Client: The target is acetyl-CoA carboxylase from Lactobacillaceae: MNKDVKIILERIQEHFKRVPNTIYKINVVDDRFDKCYNFFIYIEKRGKRPHSIPLRTIKNYDIDYLKEVISGIKEHYQLTFTYTGFTE

The starting nanobody is: QVQLQESGGGLVQPGGSLRLSCAASGFTVDDYFMSWVRQAPGEGREWVSAINPGSDRTYYADSVKGRFTIARDNVKNTLYLLMDSLKSDDTAVYYCAREETSEVIGGSTIIWGQGTQVTVSS

Consultant: All the structures and binding effects here are computed predictions, not laboratory measurements.

Client: The first step is F33L/T101I, numbering each chain sequentially. Binder F33 in CDR1 rests on target V29 and T84, while T101 in CDR3 grazes target N27, T82, Y83 and T84. Can I order this without worrying about losing binding?

Consultant: No, binding is predicted to drop. The variant has no reliable placement on the target, so contacts cannot explain the loss. The starting nanobody remains the parent sequence.

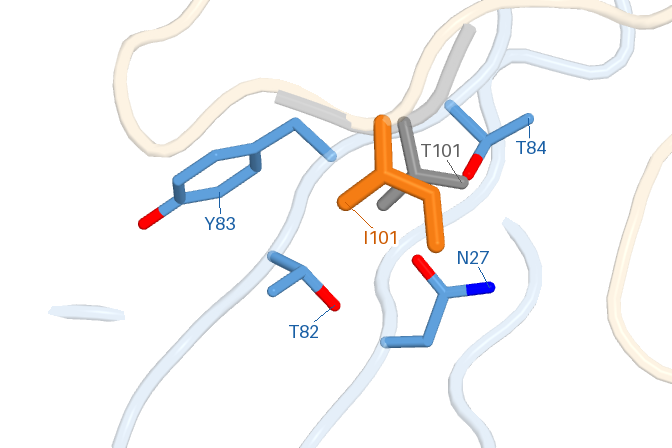
T101I is shown near target N27, T82, Y83 and T84, with the old side chain gray, the new one orange and target residues blue. The close-ups each come from a single predicted structure, whose polar contacts are dashed; some don't hold up in repeat predictions, and the text doesn't count them.

Client: Binder G54 in CDR2 skims target P50, H51 and S52, and I105 in CDR3 lies against target K67, Y83 and F86. Will G54F/I105F let the binder engage the target more strongly?

Consultant: Yes, far more strongly in the prediction, and both mutations enter the parent sequence. F54 packs against target Y42, P50 and H51 and forms a backbone hydrogen bond with target S52. F105 additionally reaches target I63 and L66. The rings probably bury more surface, though their contributions are not separated.

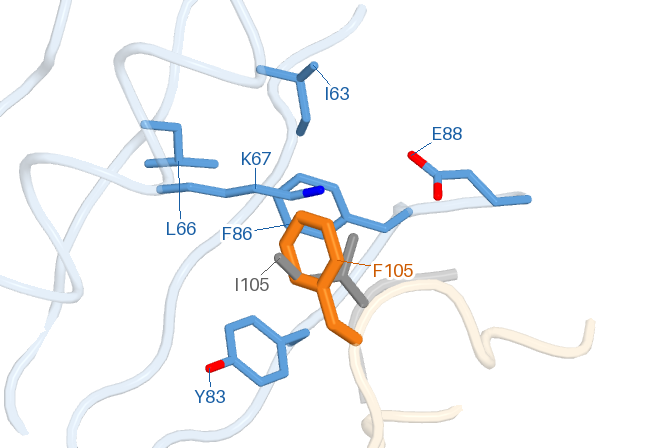
I105F is shown with target I63, L66, K67, Y83 and F86.

Client: Binder P53 brushes target S52, next to F54 on target Y42, P50 and H51. Imagine the parent sequence with only P53H/F54L changed. How would its affinity compare?

Consultant: Predicted affinity is lower. H53 finds no lasting contact, and L54 keeps target Y42 and the backbone bond but loses target P50 and H51. Binder S55 replaces N52 against target F40, and binder Y59 loses its hydrogen bond to target N38. Leucine may cover the patch less well than a ring, and removing proline may loosen CDR2.

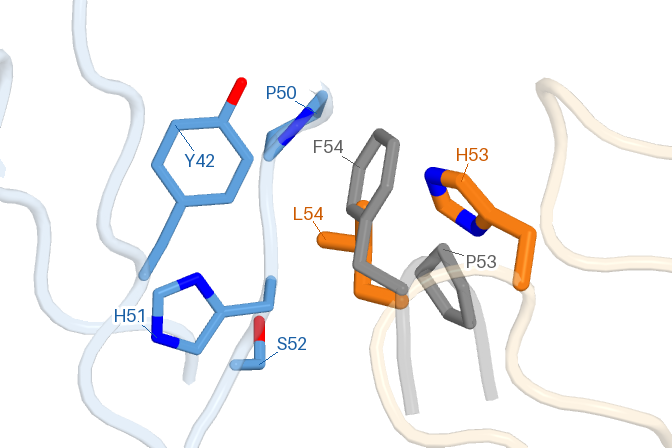
P53H/F54L is shown with target Y42, P50, H51 and S52.

Client: In CDR2, N52 leans on target F40, while Y59 contacts target D31 and F33 and hydrogen-bonds to target N38. Gain, loss or no change from N52S/Y59F?

Consultant: A predicted loss. The new serine has no steady partner, and F59 keeps the packing but lacks the hydroxyl for the hydrogen bond. Binder F54 also loses target Y42 and its backbone bond, suggesting that these small truncations unsettle the wider loop.

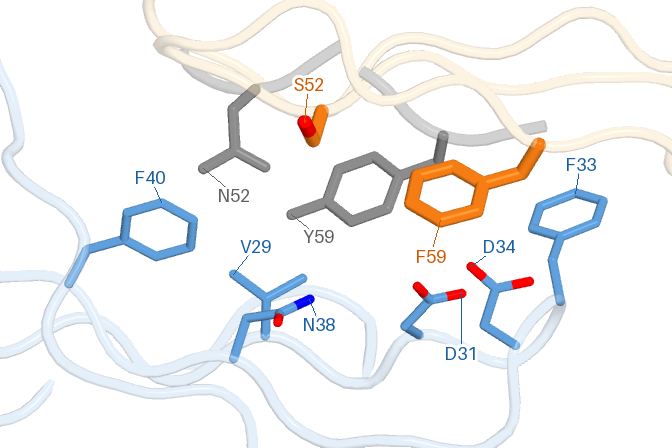
N52S/Y59F is shown with target D31, F33, N38 and F40.

Client: In CDR3, T101 now sits against target T82 and hydrogen-bonds to target T84, while G107 just reaches target F86. Is binding preserved in the T101V/G107T variant?

Consultant: No, it is predicted to fall sharply, with no dependable bound arrangement. Valine resembles threonine in shape but cannot make its side-chain hydrogen bond. That may matter, as may a branched residue at 107.

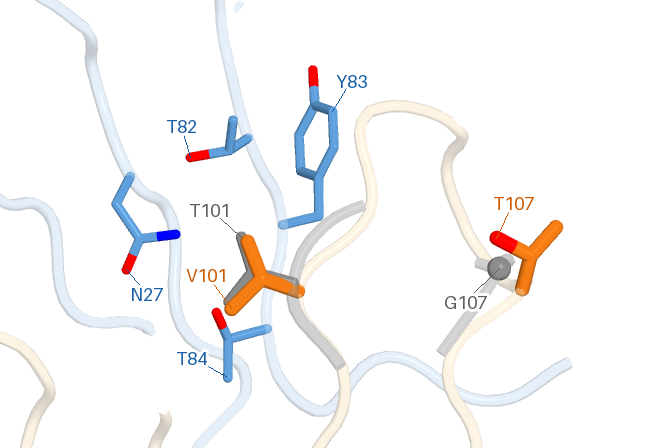
T101V/G107T is shown with target N27, T82, Y83 and T84.

Client: Binder F105 touches target I63, L66, K67, Y83 and F86, and G107 still grazes target F86. Is F105I/G107S an improvement over the parent sequence?

Consultant: Yes, a predicted improvement, so the parent sequence becomes the starting nanobody plus G54F/G107S. I105 returns to target K67, Y83 and F86, S107 only brushes target F86, and binder E103 leaves target T80. These contacts do not explain the gain, but a ring at 105 appears unnecessary.

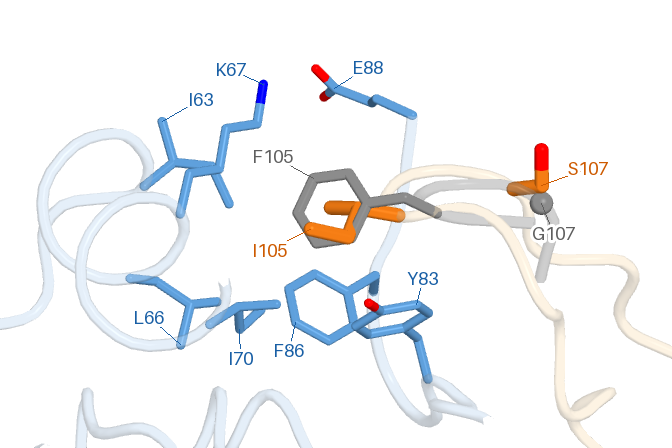
F105I/G107S is shown with target I63, L66, K67, Y83 and F86.

Client: Binder F54 covers target Y42, P50 and H51, with its backbone bonded to target S52. Can I order F54Y without risking binding?

Consultant: Yes, binding is expected to hold about steady. Y54 makes the same contacts, so the ring seems to do the work and the hydroxyl adds little. The parent sequence keeps F54.

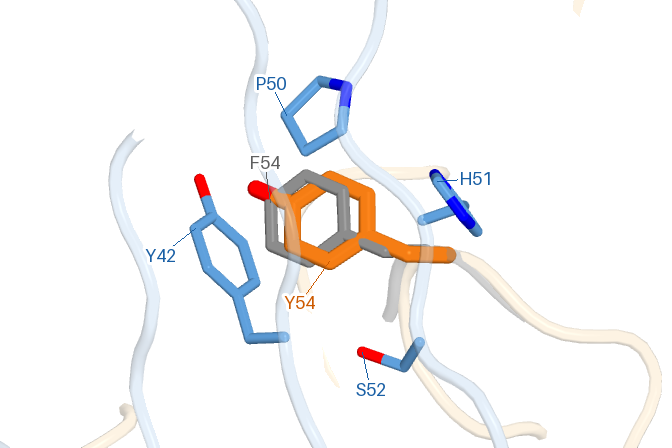
F54Y is shown with target Y42, P50, H51 and S52.

Client: R57 in CDR2 lies on target F40 and forms a salt bridge with target D31. E99 in CDR3 forms one with target R32. Will R57T/E99Y make the binder engage more strongly?

Consultant: No, far less strongly, as modelled. T57 still meets target F40 and Y99 finds target T87, but both salt bridges vanish. Lost charge pairing is a plausible cause, though this step cannot say which mutation matters more.

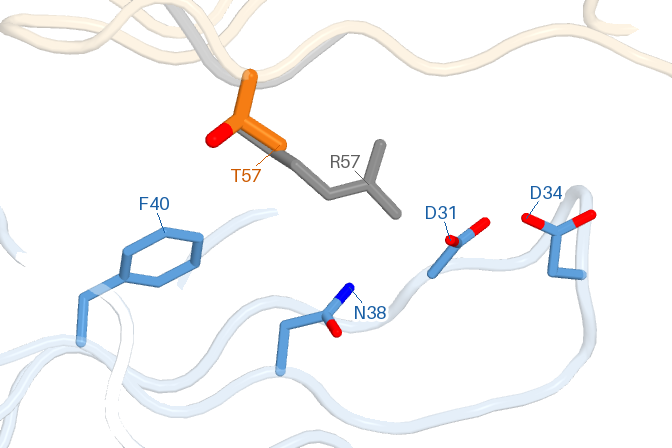
R57T is shown with target D31, D34, N38 and F40.

Client: Binder F33 rests on target V29 and T84, and G106 in CDR3 lightly touches target F86 and E88. Imagine a version differing only by F33Q/G106H. How would its affinity compare?

Consultant: Computed affinity is much lower. Q33 merely skims target R32, T84 and G85, while H106 reaches target I63. Some contacts appear elsewhere, but binder R57 loses its salt bridge and I105 leaves target K67. Polar glutamine probably replaces the ring poorly, and histidine may also disturb CDR3.

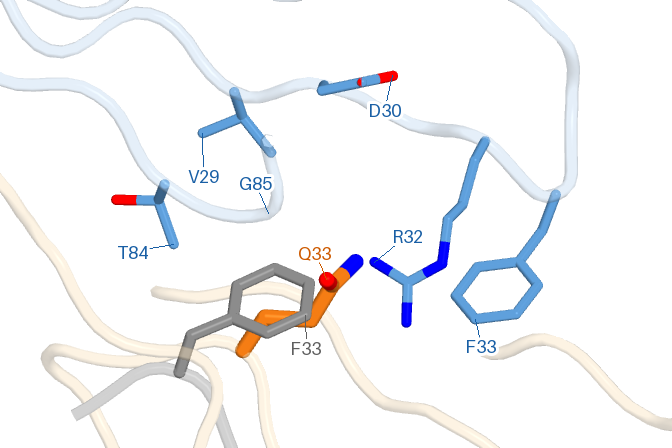
Binder F33Q is shown with target V29, R32, T84 and G85.

Client: Binder D30 in CDR1 packs and pairs its charge with target R49, and A50 in CDR2 sits against target F33. Gain, loss or no change from D30E/A50L?

Consultant: A large predicted loss. E30 keeps the salt bridge and L50 still meets target F33, yet binder F54 loses target Y42 and its backbone bond, and R57 loses its salt bridge. The larger side chains may push CDR2 out of position.

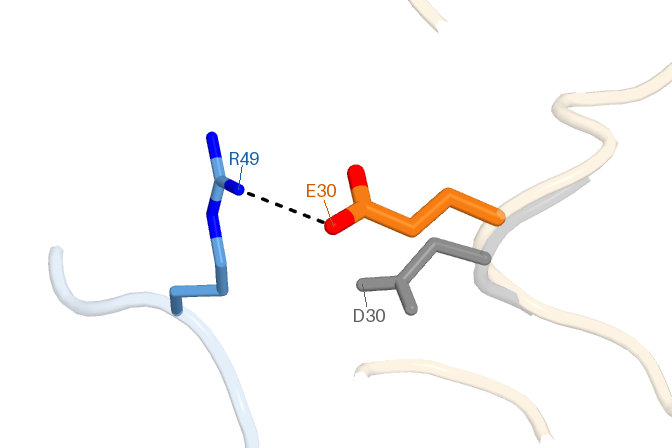
Binder D30E is shown with target R49.

Client: Binder Y59 contacts target D31, F33 and N38, and S107 brushes target F86. Is binding preserved with Y59V/S107G?

Consultant: No, predicted binding is greatly reduced, and no convincing complex emerges. Earlier designs dock with glycine at 107, which casts suspicion on losing the tyrosine's broad ring, but neither mutation is tested alone.

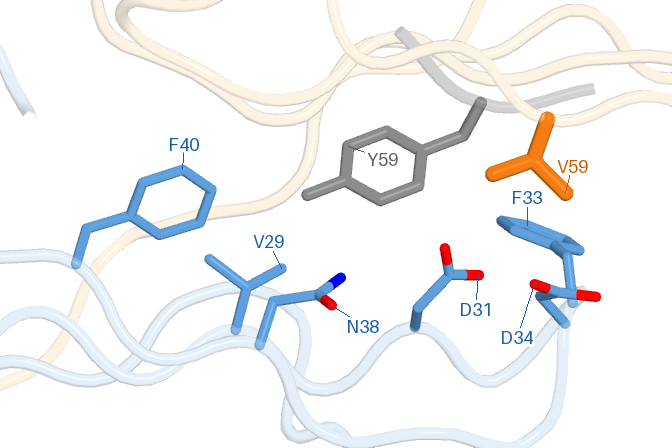
Y59V is shown with target D31, F33, N38 and F40.

Client: S55 in CDR2 grazes target F40 and S52, and binder E99 pairs with target R32. Is S55T/E99S an improvement over the parent sequence?

Consultant: No, the prediction is a large step backward, with the binder's position uncertain. Both variants that remove E99 fare badly, hinting that target R32 needs an acidic partner, although each carries another mutation.

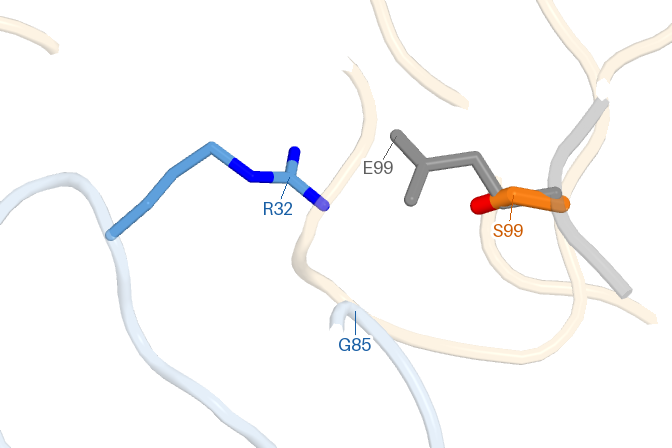
E99S is shown near target R32 and G85, with the variant laid onto the parent sequence's pose.

Client: Binder F54 lies over target Y42, P50 and H51, and S102 in CDR3 bonds backbone to backbone with target Y83. Can I order F54Q/S102L without worrying about binding?

Consultant: No, binding is expected to drop steeply. There is no trustworthy pose to inspect. Glutamine gives up the aromatic surface, and leucine might hinder the backbone pairing along the target strand.

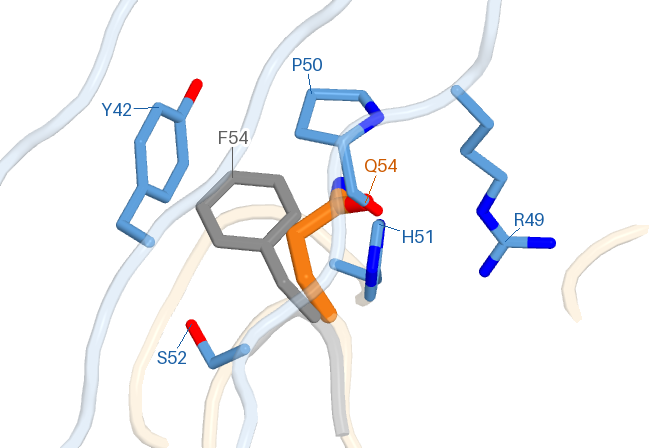
F54Q is shown near target Y42, P50, H51 and S52, with the variant laid onto the parent sequence's pose.

Client: Binder R57 meets target D31 and F40, beside Y59 on target D31, F33 and N38. Will R57H/Y59H let the binder engage more strongly?

Consultant: No, less strongly in the prediction. H57 stays on target F40 without the salt bridge. H59 retains the packing and hydrogen-bonds to target D31 instead of N38. The small, polar histidine rings may suit this partly aromatic surface less well.

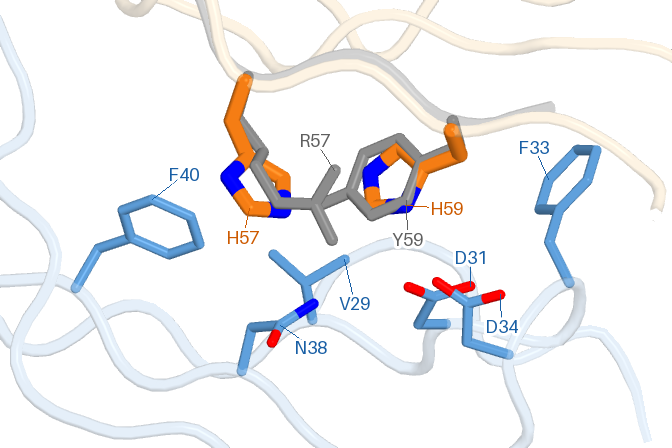
R57H/Y59H is shown with target D31, F33, N38 and F40.

Client: Binder D30 pairs with target R49, and binder N52 rests on target F40. Imagine changing only D30R/N52Q. How would affinity compare?

Consultant: Modelled affinity is far lower, and the binder shifts. R30 has no stable contact, plausibly because target R49 repels it. Q52 reaches target V29 and hydrogen-bonds to target D31 and N38. Despite other new contacts, binder F33 leaves target T84, W47 leaves target R32 and F54 leaves target Y42. The added bonds apparently cannot offset the disruption.

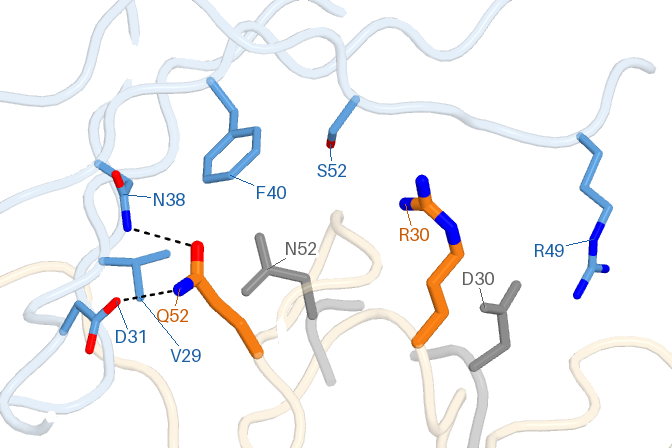
D30R/N52Q is shown with target V29, D31, N38, F40 and R49.

Client: Binder R57 lies against target F40 and makes its salt bridge with target D31. Gain, loss or no change from R57I alone?

Consultant: A predicted gain, and it joins the parent sequence. I57 keeps target F40 and gives up the salt bridge, so a hydrophobic side chain probably suits that ring. Losing this bridge is therefore unlikely by itself to explain the threonine and histidine variants, whose greater polarity or accompanying mutations may be responsible.

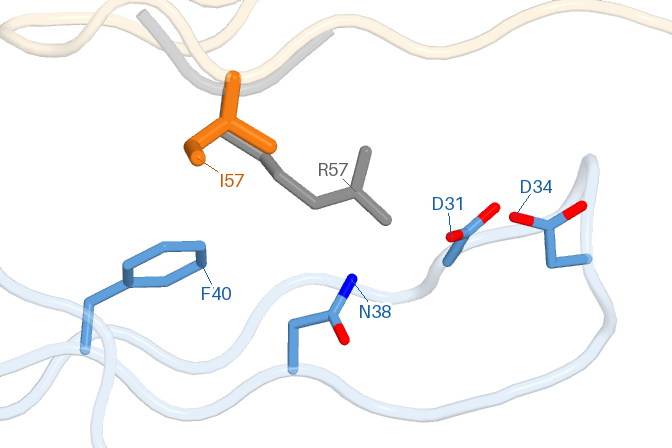
R57I is shown with target D31, D34, N38 and F40.

Client: Which design is best overall?

Consultant: The one carrying G54F/R57I/G107S, predicted to bind far better than the start: QVQLQESGGGLVQPGGSLRLSCAASGFTVDDYFMSWVRQAPGEGREWVSAINPFSDITYYADSVKGRFTIARDNVKNTLYLLMDSLKSDDTAVYYCAREETSEVIGSSTIIWGQGTQVTVSS

Its interface is confidently modelled. Here binder S107 packs against target E88 and hydrogen-bonds to its backbone, while binder S108 makes a backbone bond with target F86.

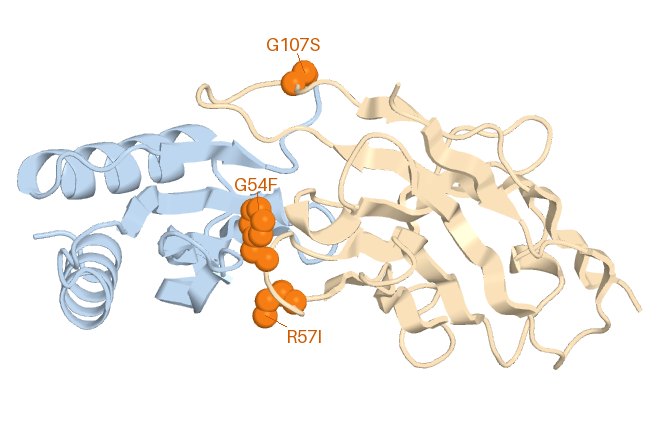
The final complex is shown with the target pale blue, the binder pale orange and the side chains that differ from the start as orange spheres.

Client: What does this target want from a binder?

Consultant: In CDR2, the predictions favor phenylalanine or tyrosine at 54 over target Y42, P50 and H51, and hydrophobic isoleucine at 57 against target F40. Only those positions have single-mutation evidence.

The paired steps support keeping aromatic binder F33 on target V29 and T84, and Y59 on target D31 and F33. They favor acidic binder D30 and E99 opposite target R49 and R32, respectively. Along CDR3, they favor T101 and S102 hydrogen-bonding to the target strand, isoleucine at 105 and small, polar serine at 107.

The predictions argue against removing those rings or acids, enlarging binder A50, or altering binder N52 and P53. Extra contacts alone are a poor guide, especially when they come at the expense of the packing and backbone bond at binder position 54.